A minibinder for a cadmium efflux system accessory protein

The target was the cadmium efflux system accessory protein from Bacillota.

Target sequence: MSSEKVTRLSNDTCDTFSYDEEKVSRIRAKIDQVSGVEMIFKALSDATRLKIAYALTLEKELCVCDVANIIGATTATASHHLRLLRNMGLARYRKEGKMVFYSLEDDHVRQLVSIAMIHEKEGIRHGR

Starting binder sequence: MRKLTRAEKMKKMLEIADEAEKIIAKIDEGANKRKDKKYTKEEKEKLEELFKEYDRKVEEVKKQ

Backbone model:
Amino acid sequence: MSSEKVTRLSNDTCDTFSYDEEKVSRIRAKIDQVSGVEMIFKALSDATRLKIAYALTLEKELCVCDVANIIGATTATASHHLRLLRNMGLARYRKEGKMVFYSLEDDHVRQLVSIAMIHEKEGIRHGR
Amino acid sequence: MRKLTRAEKMKKMLEIADEAEKIIAKIDEGANKRKDKKYTKEEKEKLEELFKEYDRKVEEVKKQ
């Protein structure tokens, strides 16, 4: 008889109603270190912006016009997303004459995007 | 008033970006209906002002 199964996850409290106070206190003291880092994930959660970040993992740099053509969007749309990535600290740019070239801010951003792609691909293969 | 944390600044920058994106999408909708899909002079001027205002708002957030 499990008609109330959704609200009865307390059955998983198993054999105690206590928690490890030392472990919890130690971890609690550290969790606020994520402050600000969550915004990086929000910046990358947009599908178009993630495509741009991925394209920048495939080449050292791309001009705004190339980005627009790669994602099938206007230059205004591409420039907008690239400006956001730059302002969030995920991309940087350089100017050469009238051309603006964007790249990922550093290797950590490159690794973040690349690892997410690898994880998704491996999850699909293993979950078949 | 109190200075903003980095997280608060980033949140404000995302909100500013979302507002600009809506305006760009509306302009692009009009441009995409035309055969050549090019921006008119008026649309180019609107986009230039939009990006100037966007940059100004972001700088104000960074200074807080």

All structures and binding outcomes described here were computed, and none has experimental support.

The first mutant combined methionine 10 to tryptophan with tyrosine 39 to threonine, and was predicted to come out behind the starting design. Met10, on the binder's first helix, had rested against the target's Met39 and Met88. Tyr39, in the binder's loop, had hydrogen-bonded to the target's Thr74 and touched Ala76. The mutant could not be placed reliably on the target, so the effects of the bulkier tryptophan and the shorter threonine remained unclear.

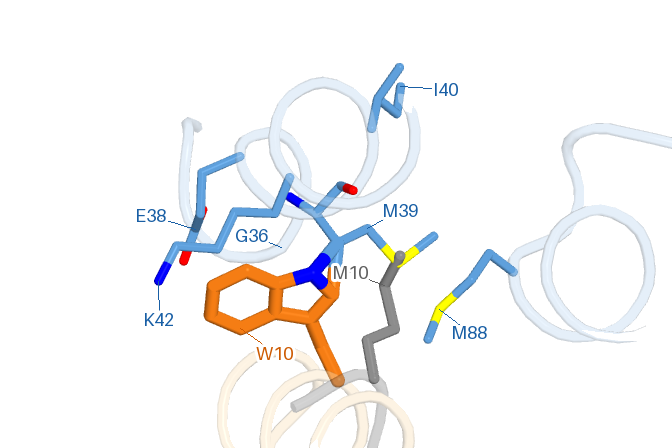
Methionine 10 to tryptophan, with the old side chain in gray, the new one in orange, and target residues including Met39 and Met88 in blue. The close-ups each come from a single predicted structure, whose polar contacts are dashed; the text counts only contacts that most of the models share.

Applied to the starting design, glutamate 21 to phenylalanine with phenylalanine 51 to leucine was computed to disfavor binding strongly. The binder's Glu21 had lain against the target's His80, close to the like-charged Asp46, while Phe51, on the binder's second helix, had covered the target's Ala76, His80 and Arg83. No dependable complex emerged. Any relief of charge repulsion was perhaps outweighed by adding a ring at one site or removing it from the other.

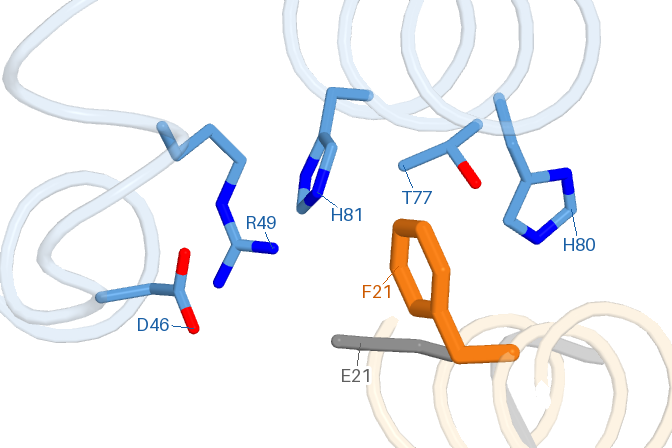
Glutamate 21 to phenylalanine, with the target's Asp46, Thr77, His80 and His81.

Introducing leucine 14 to isoleucine and glutamate 21 to aspartate gave looser predicted binding than the starting design. Leu14, on the binder's first helix, had occupied a nonpolar patch formed by the target's Met39, Leu84 and Met88. Isoleucine branches nearer the backbone, and aspartate holds its charge on a shorter arm. Shape and reach may therefore have mattered, although no reliable binding geometry was available to confirm this.

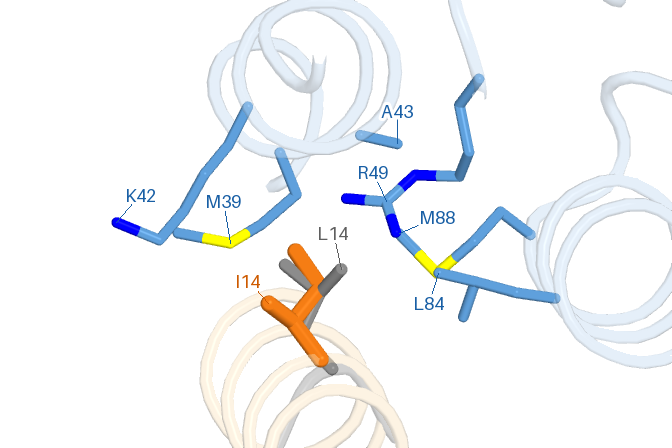
Leucine 14 to isoleucine, with the target's Met39, Leu84 and Met88.

In the phenylalanine 51 to glycine mutant, predicted binding was diminished relative to the starting design. Glycine left nothing in place of the ring that had spanned the target's Ala76, His80 and Arg83, and the binder's placement became uncertain. Lost packing was the likely cause, possibly compounded by glycine's tendency to destabilize helices.

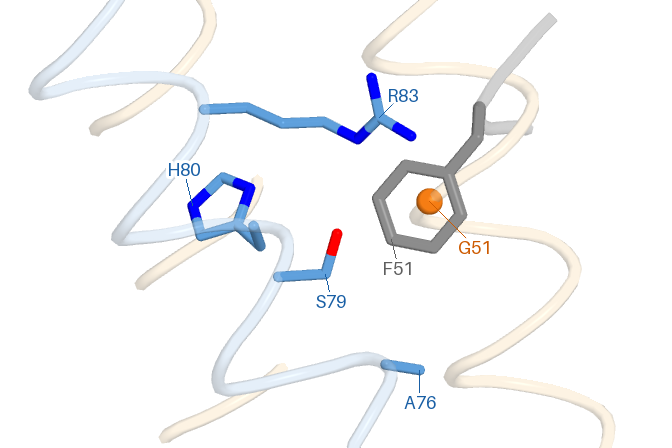
Phenylalanine 51 to glycine, with the target's Ala76, Ser79, His80 and Arg83.

Computationally, the binder carrying alanine 20 to serine and aspartate 55 to alanine bound less favorably than the starting design. Its Ala20 had only grazed the target's His80, whereas its Asp55, on the second helix, had formed a salt bridge with the target's Arg83. Removal of that charge pair was a plausible explanation, but the substitutions were not separated and the mutant yielded no trustworthy complex.

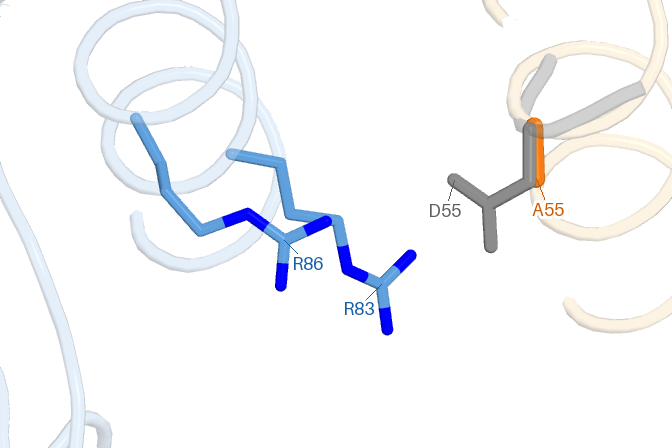
Aspartate 55 to alanine, with the target's Arg83 and Arg86.

Leucine 14 to phenylalanine, made alone, was predicted to give a better binder than the starting design. The ring kept leucine's contacts with the target's Met39, Leu84 and Met88 and also reached Lys42 and Ala43. This largely nonpolar patch apparently had room for a broader side chain that could bury more surface. The mutant became the best design so far.

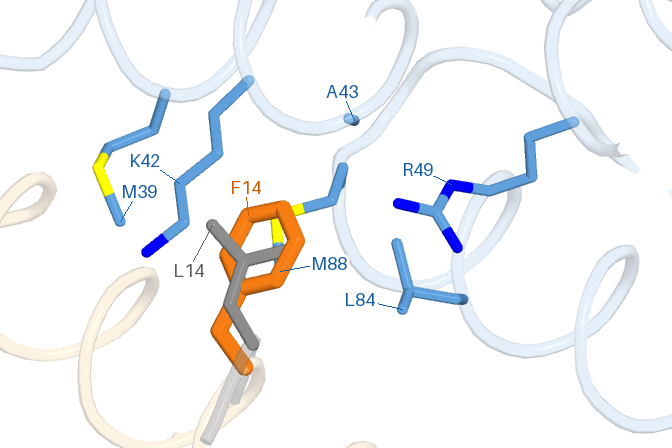
Leucine 14 to phenylalanine, with the target's Met39, Lys42, Ala43, Leu84 and Met88.

A mutant pairing alanine 7 to histidine with isoleucine 24 to histidine was predicted to fall far behind the best design so far. On the binder's first helix, Ala7 had scarcely reached the target's Ser35 and Gly36, while Ile24 had fitted against the target's Ala76 and His80. A polar ring may have been a poor replacement for that aliphatic packing, but without a reliable model of the complex neither histidine could be singled out.

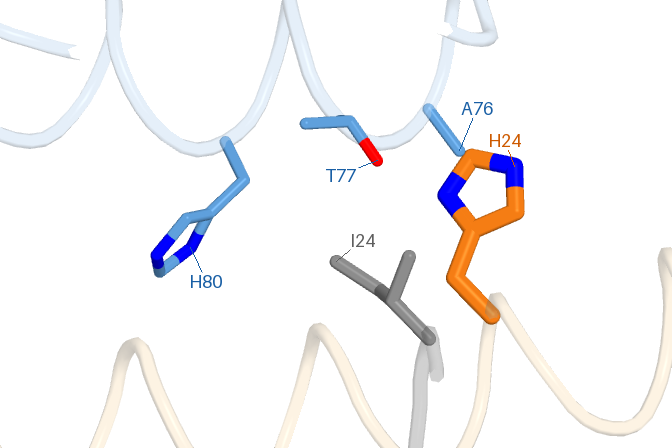
Isoleucine 24 to histidine, with the target's Ala76, Thr77 and His80.

Applied to the best design so far, alanine 31 to tyrosine with aspartate 55 to glutamate favored binding in the prediction. Ala31, on the binder's first helix, had made no lasting contact, but tyrosine reached the target's Thr74. The binder's Glu55 retained the salt bridges that aspartate by then made with the target's Arg83 and Arg86, and added a hydrogen bond to Asn87. Longer reach at either position may have helped, even though the binder's Met13 lost contact with the target's Asn87. Both substitutions were carried forward.

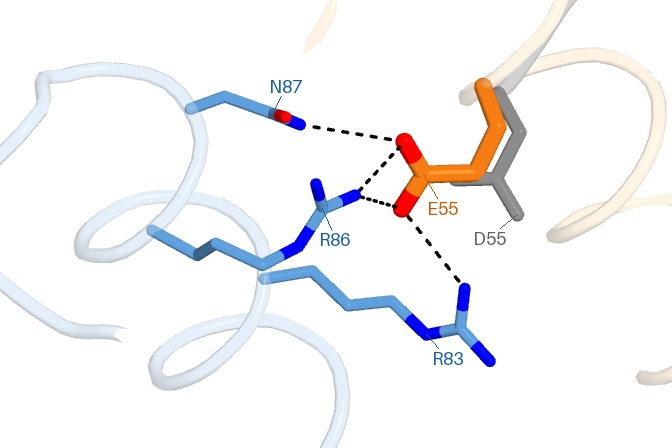
Aspartate 55 to glutamate, with the target's Arg83, Arg86 and Asn87.

Introducing tyrosine 31 to phenylalanine and phenylalanine 51 to glutamate into this design loosened predicted binding. The binder's Phe31 still lay against the target's Thr74. Its Glu51 formed a salt bridge with the target's Arg83 but gave up Ala76, Ser79 and His80, and its Glu55 lost the hydrogen bond to the target's Asn87. An extra charge pair seemed insufficient to replace the broad coverage of the ring.

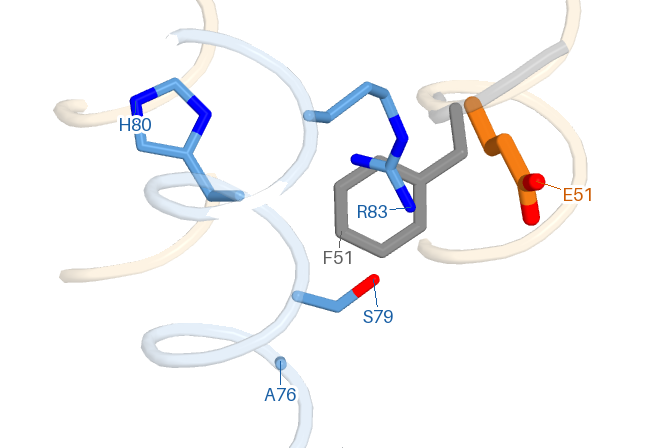
Phenylalanine 51 to glutamate, with the target's Ala76, Ser79, His80 and Arg83.

In the mutant with tyrosine 54 to asparagine and lysine 62 to phenylalanine, computed binding was weaker than in the best design so far. Both positions lay on the binder's second helix. Tyrosine had leaned on the target's Arg83, whereas asparagine found no steady partner, and phenylalanine only brushed the target's Asn87, where lysine had packed. Hydrogen bonds from the binder's Ala17 backbone and Glu55 to the target's His80 and Asn87, respectively, also disappeared. The loss probably reflected this general thinning of the interface.

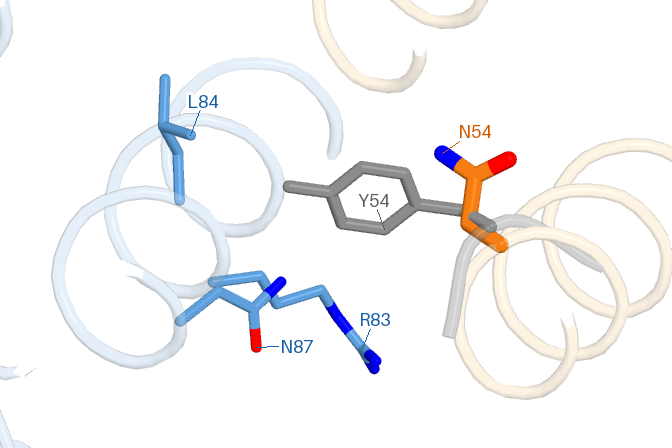
Tyrosine 54 to asparagine, with the target's Arg83, Leu84 and Asn87.

Computationally, the binder carrying alanine 17 to lysine and glutamate 21 to phenylalanine bound far less favorably than the best design so far. Lysine kept alanine's contacts with the target's His80 and Leu84 but brought a positive charge near Arg49. Phenylalanine extended the packing from the target's His80 to Thr77 and His81. Meanwhile, the binder's Asp28 lost its hydrogen bond to the target's Thr77, and the binder's Tyr54 shifted from the target's Arg83 to His80. Repulsion and crowding may have outweighed the added contact.

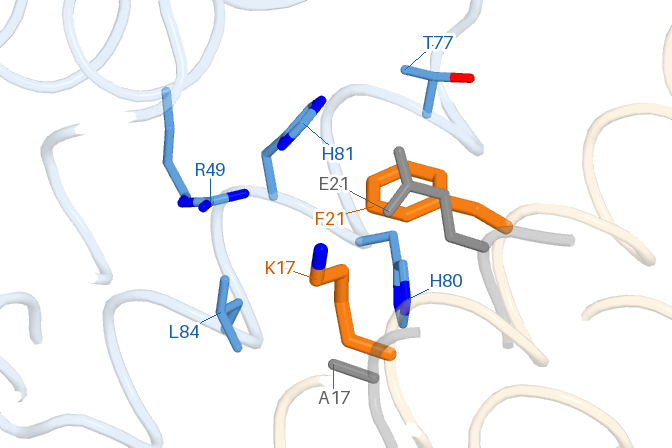
Alanine 17 to lysine and glutamate 21 to phenylalanine, with the target's Arg49, Thr77, His80, His81 and Leu84.

Glutamate 55 to asparagine with valine 58 to glycine was predicted to make a much worse binder than the best design so far. Neutral asparagine offered only a hydrogen bond to the target's Arg83, in place of salt bridges to Arg83 and Arg86 and a hydrogen bond to Asn87. Glycine removed valine's packing against the target's Asn87, although the binder's Met13 regained contact there. Lost charge pairing, lost packing and a more flexible second helix could all have contributed.

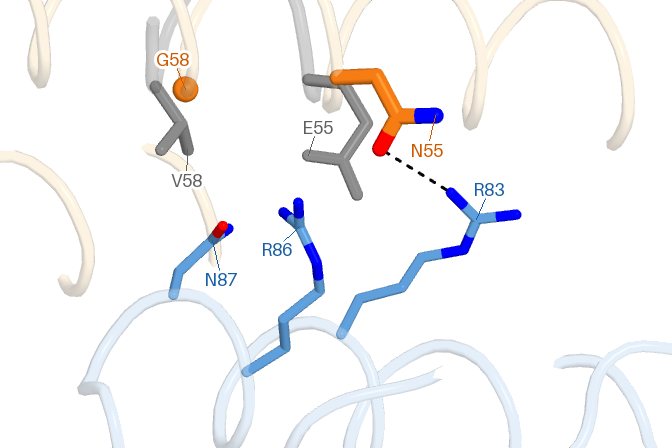
Glutamate 55 to asparagine and valine 58 to glycine, with the target's Arg83, Arg86 and Asn87.

Tyrosine 39 to phenylalanine was predicted to come out about level with the best design so far. The binder's loop lost its hydrogen bond to the target's Thr74, but the ring now lay against both Thr74 and Ala76. The hydroxyl thus appeared dispensable as long as the ring remained. Tyrosine was retained.

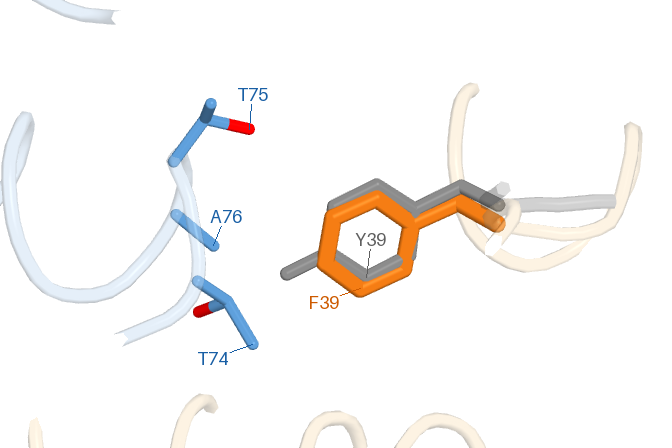
Tyrosine 39 to phenylalanine, with the target's Thr74, Thr75 and Ala76.

Applied to the best design so far, phenylalanine 14 to leucine with aspartate 28 to alanine strongly disfavored modelled binding. Leucine held the target's Leu84 and Met88 but relinquished Met39, Lys42 and Ala43. Farther along the first helix, alanine could not make aspartate's hydrogen bonds to the target's Thr74 and Thr77. The binder's Tyr39 and Phe51 also lost touch with the target's Ala76 and Ser79, respectively. Reversing the earlier gain at position 14 probably explained part of the decline, leaving the share due to position 28 uncertain.

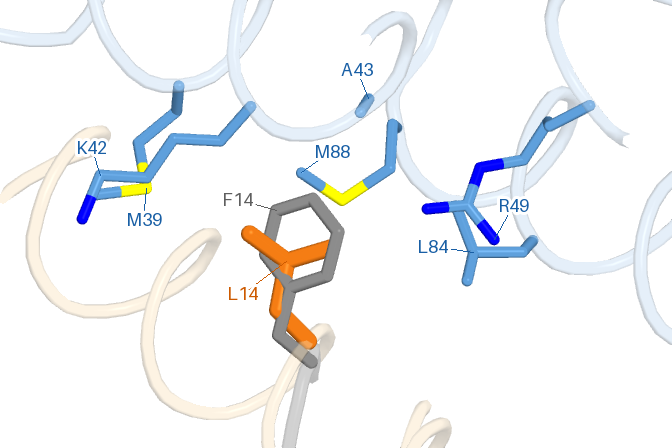
Phenylalanine 14 to leucine, with the target's Met39, Lys42, Ala43, Leu84 and Met88.

Introducing phenylalanine 14 to tyrosine and tyrosine 54 to arginine gave much looser predicted binding than the best design so far. The binder's Tyr14 preserved the ring's packing and added hydrogen bonds to the target's backbone at Met39 and Ala43. Its Arg54 hydrogen-bonded to the target's His80 but sat near the positively charged Arg83. In addition, the binder's Phe51 came away from the target's Ser79, His80 and Arg83, and the binder's Glu21 approached the target's Asp46. Repulsion and disrupted packing seemed the likeliest causes, though burying the new hydroxyl may also have carried a cost.

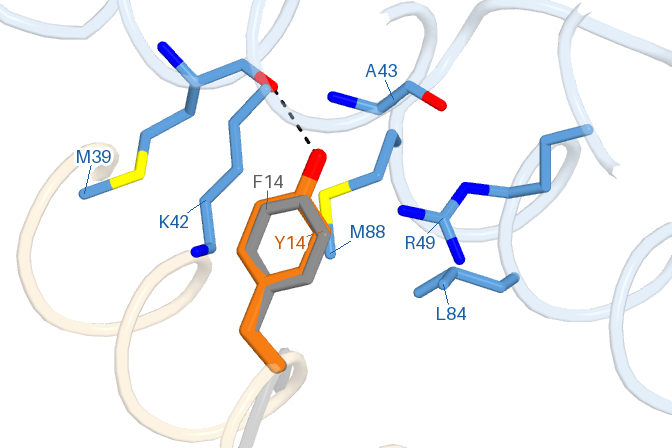
Phenylalanine 14 to tyrosine, with the target's Met39, Lys42, Ala43, Leu84 and Met88.

In the mutant with tyrosine 54 to phenylalanine and valine 58 to methionine, predicted binding was enhanced over the best design so far. Where tyrosine had met only the target's Arg83, phenylalanine also engaged His80 and Leu84. Methionine, like valine, lay against the target's Asn87. The target's His80 exchanged its hydrogen bond with the binder's Ala17 backbone for one with Glu21, and the binder's Lys62 gained a hydrogen bond to the target's Asn87. The less polar ring may have settled more fully against the target helix, but its contribution was not isolated. Both substitutions were carried forward.

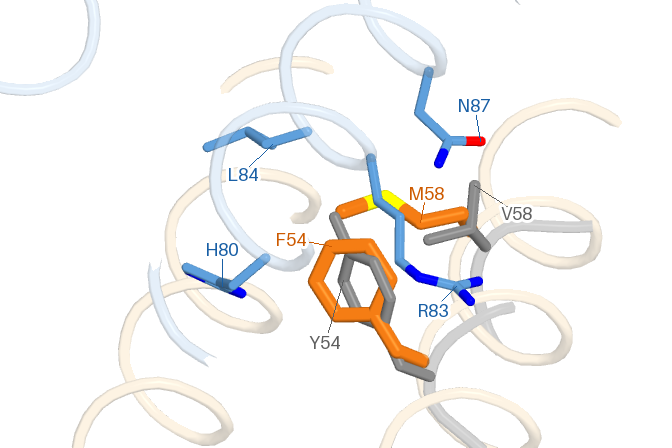
Tyrosine 54 to phenylalanine and valine 58 to methionine, with the target's His80, Arg83, Leu84 and Asn87.

Computationally, the binder carrying phenylalanine 51 to isoleucine bound less favorably than the best design so far. Isoleucine kept contact with the target's Arg83 but missed Ala76, Ser79 and His80. Nonpolar character alone was apparently insufficient at a site that suited a wide, flat side chain, and phenylalanine was retained.

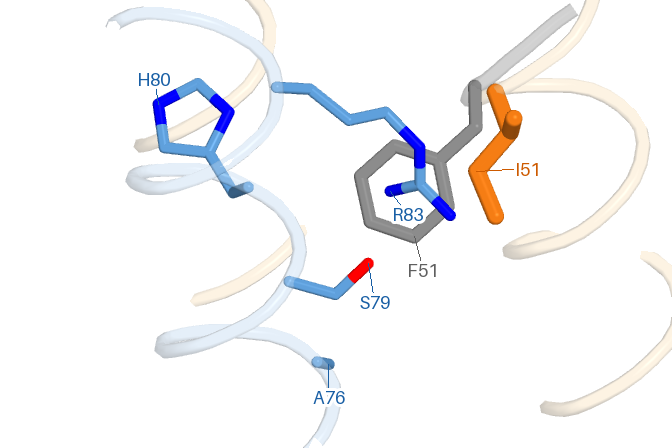
Phenylalanine 51 to isoleucine, with the target's Ala76, Ser79, His80 and Arg83.

The best design overall combined leucine 14 to phenylalanine, alanine 31 to tyrosine, tyrosine 54 to phenylalanine, aspartate 55 to glutamate and valine 58 to methionine. Its interface was modelled with confidence, and its predicted binding was far better than that of the starting design.

Final binder sequence: MRKLTRAEKMKKMFEIADEAEKIIAKIDEGYNKRKDKKYTKEEKEKLEELFKEFERKMEEVKKQ

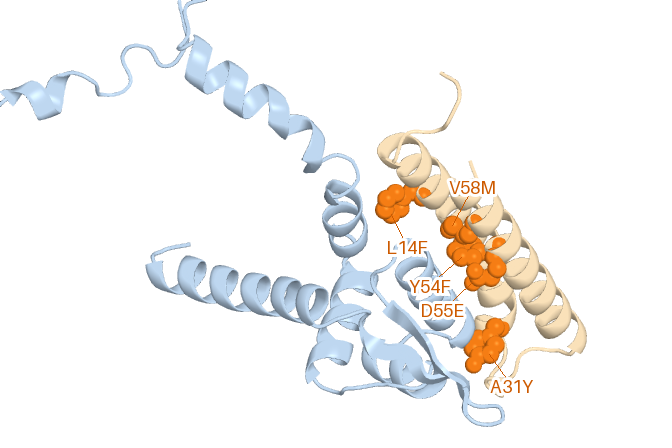
The whole final complex, with the target in pale blue, the binder in pale orange, and side chains that differ from the start as orange spheres.

Taken together, the predictions favored a binder that laid aromatic rings across the target's helices. Phenylalanine had the clearest support at binder position 14, against the target's Lys42, Ala43 and Met88, and at position 51, across the target's Ala76, Ser79, His80 and Arg83. Phenylalanine at 54 and methionine at 58 were favored as a pair, covering the target from His80 to Asn87. The binder's Met10, Ala17 and Ile24 supplied further nonpolar packing.

Around these contacts, the predictions favored glutamate at binder position 55, facing the target's Arg83, Arg86 and Asn87, together with tyrosine at 31 beside the target's Thr74. The binder's Asp28 supplied a hydrogen bond to that threonine, and either tyrosine or phenylalanine served at loop position 39. Smaller side chains at binder position 51 were disfavored. So were mutants that placed positive charge at 17 or 54 near the target's arginines, put histidine at 24, or removed the acids at 21, 28 or 55, although that evidence came only from paired substitutions. New hydrogen bonds and salt bridges did not rescue predicted binding when the aromatic packing at position 51 was lost.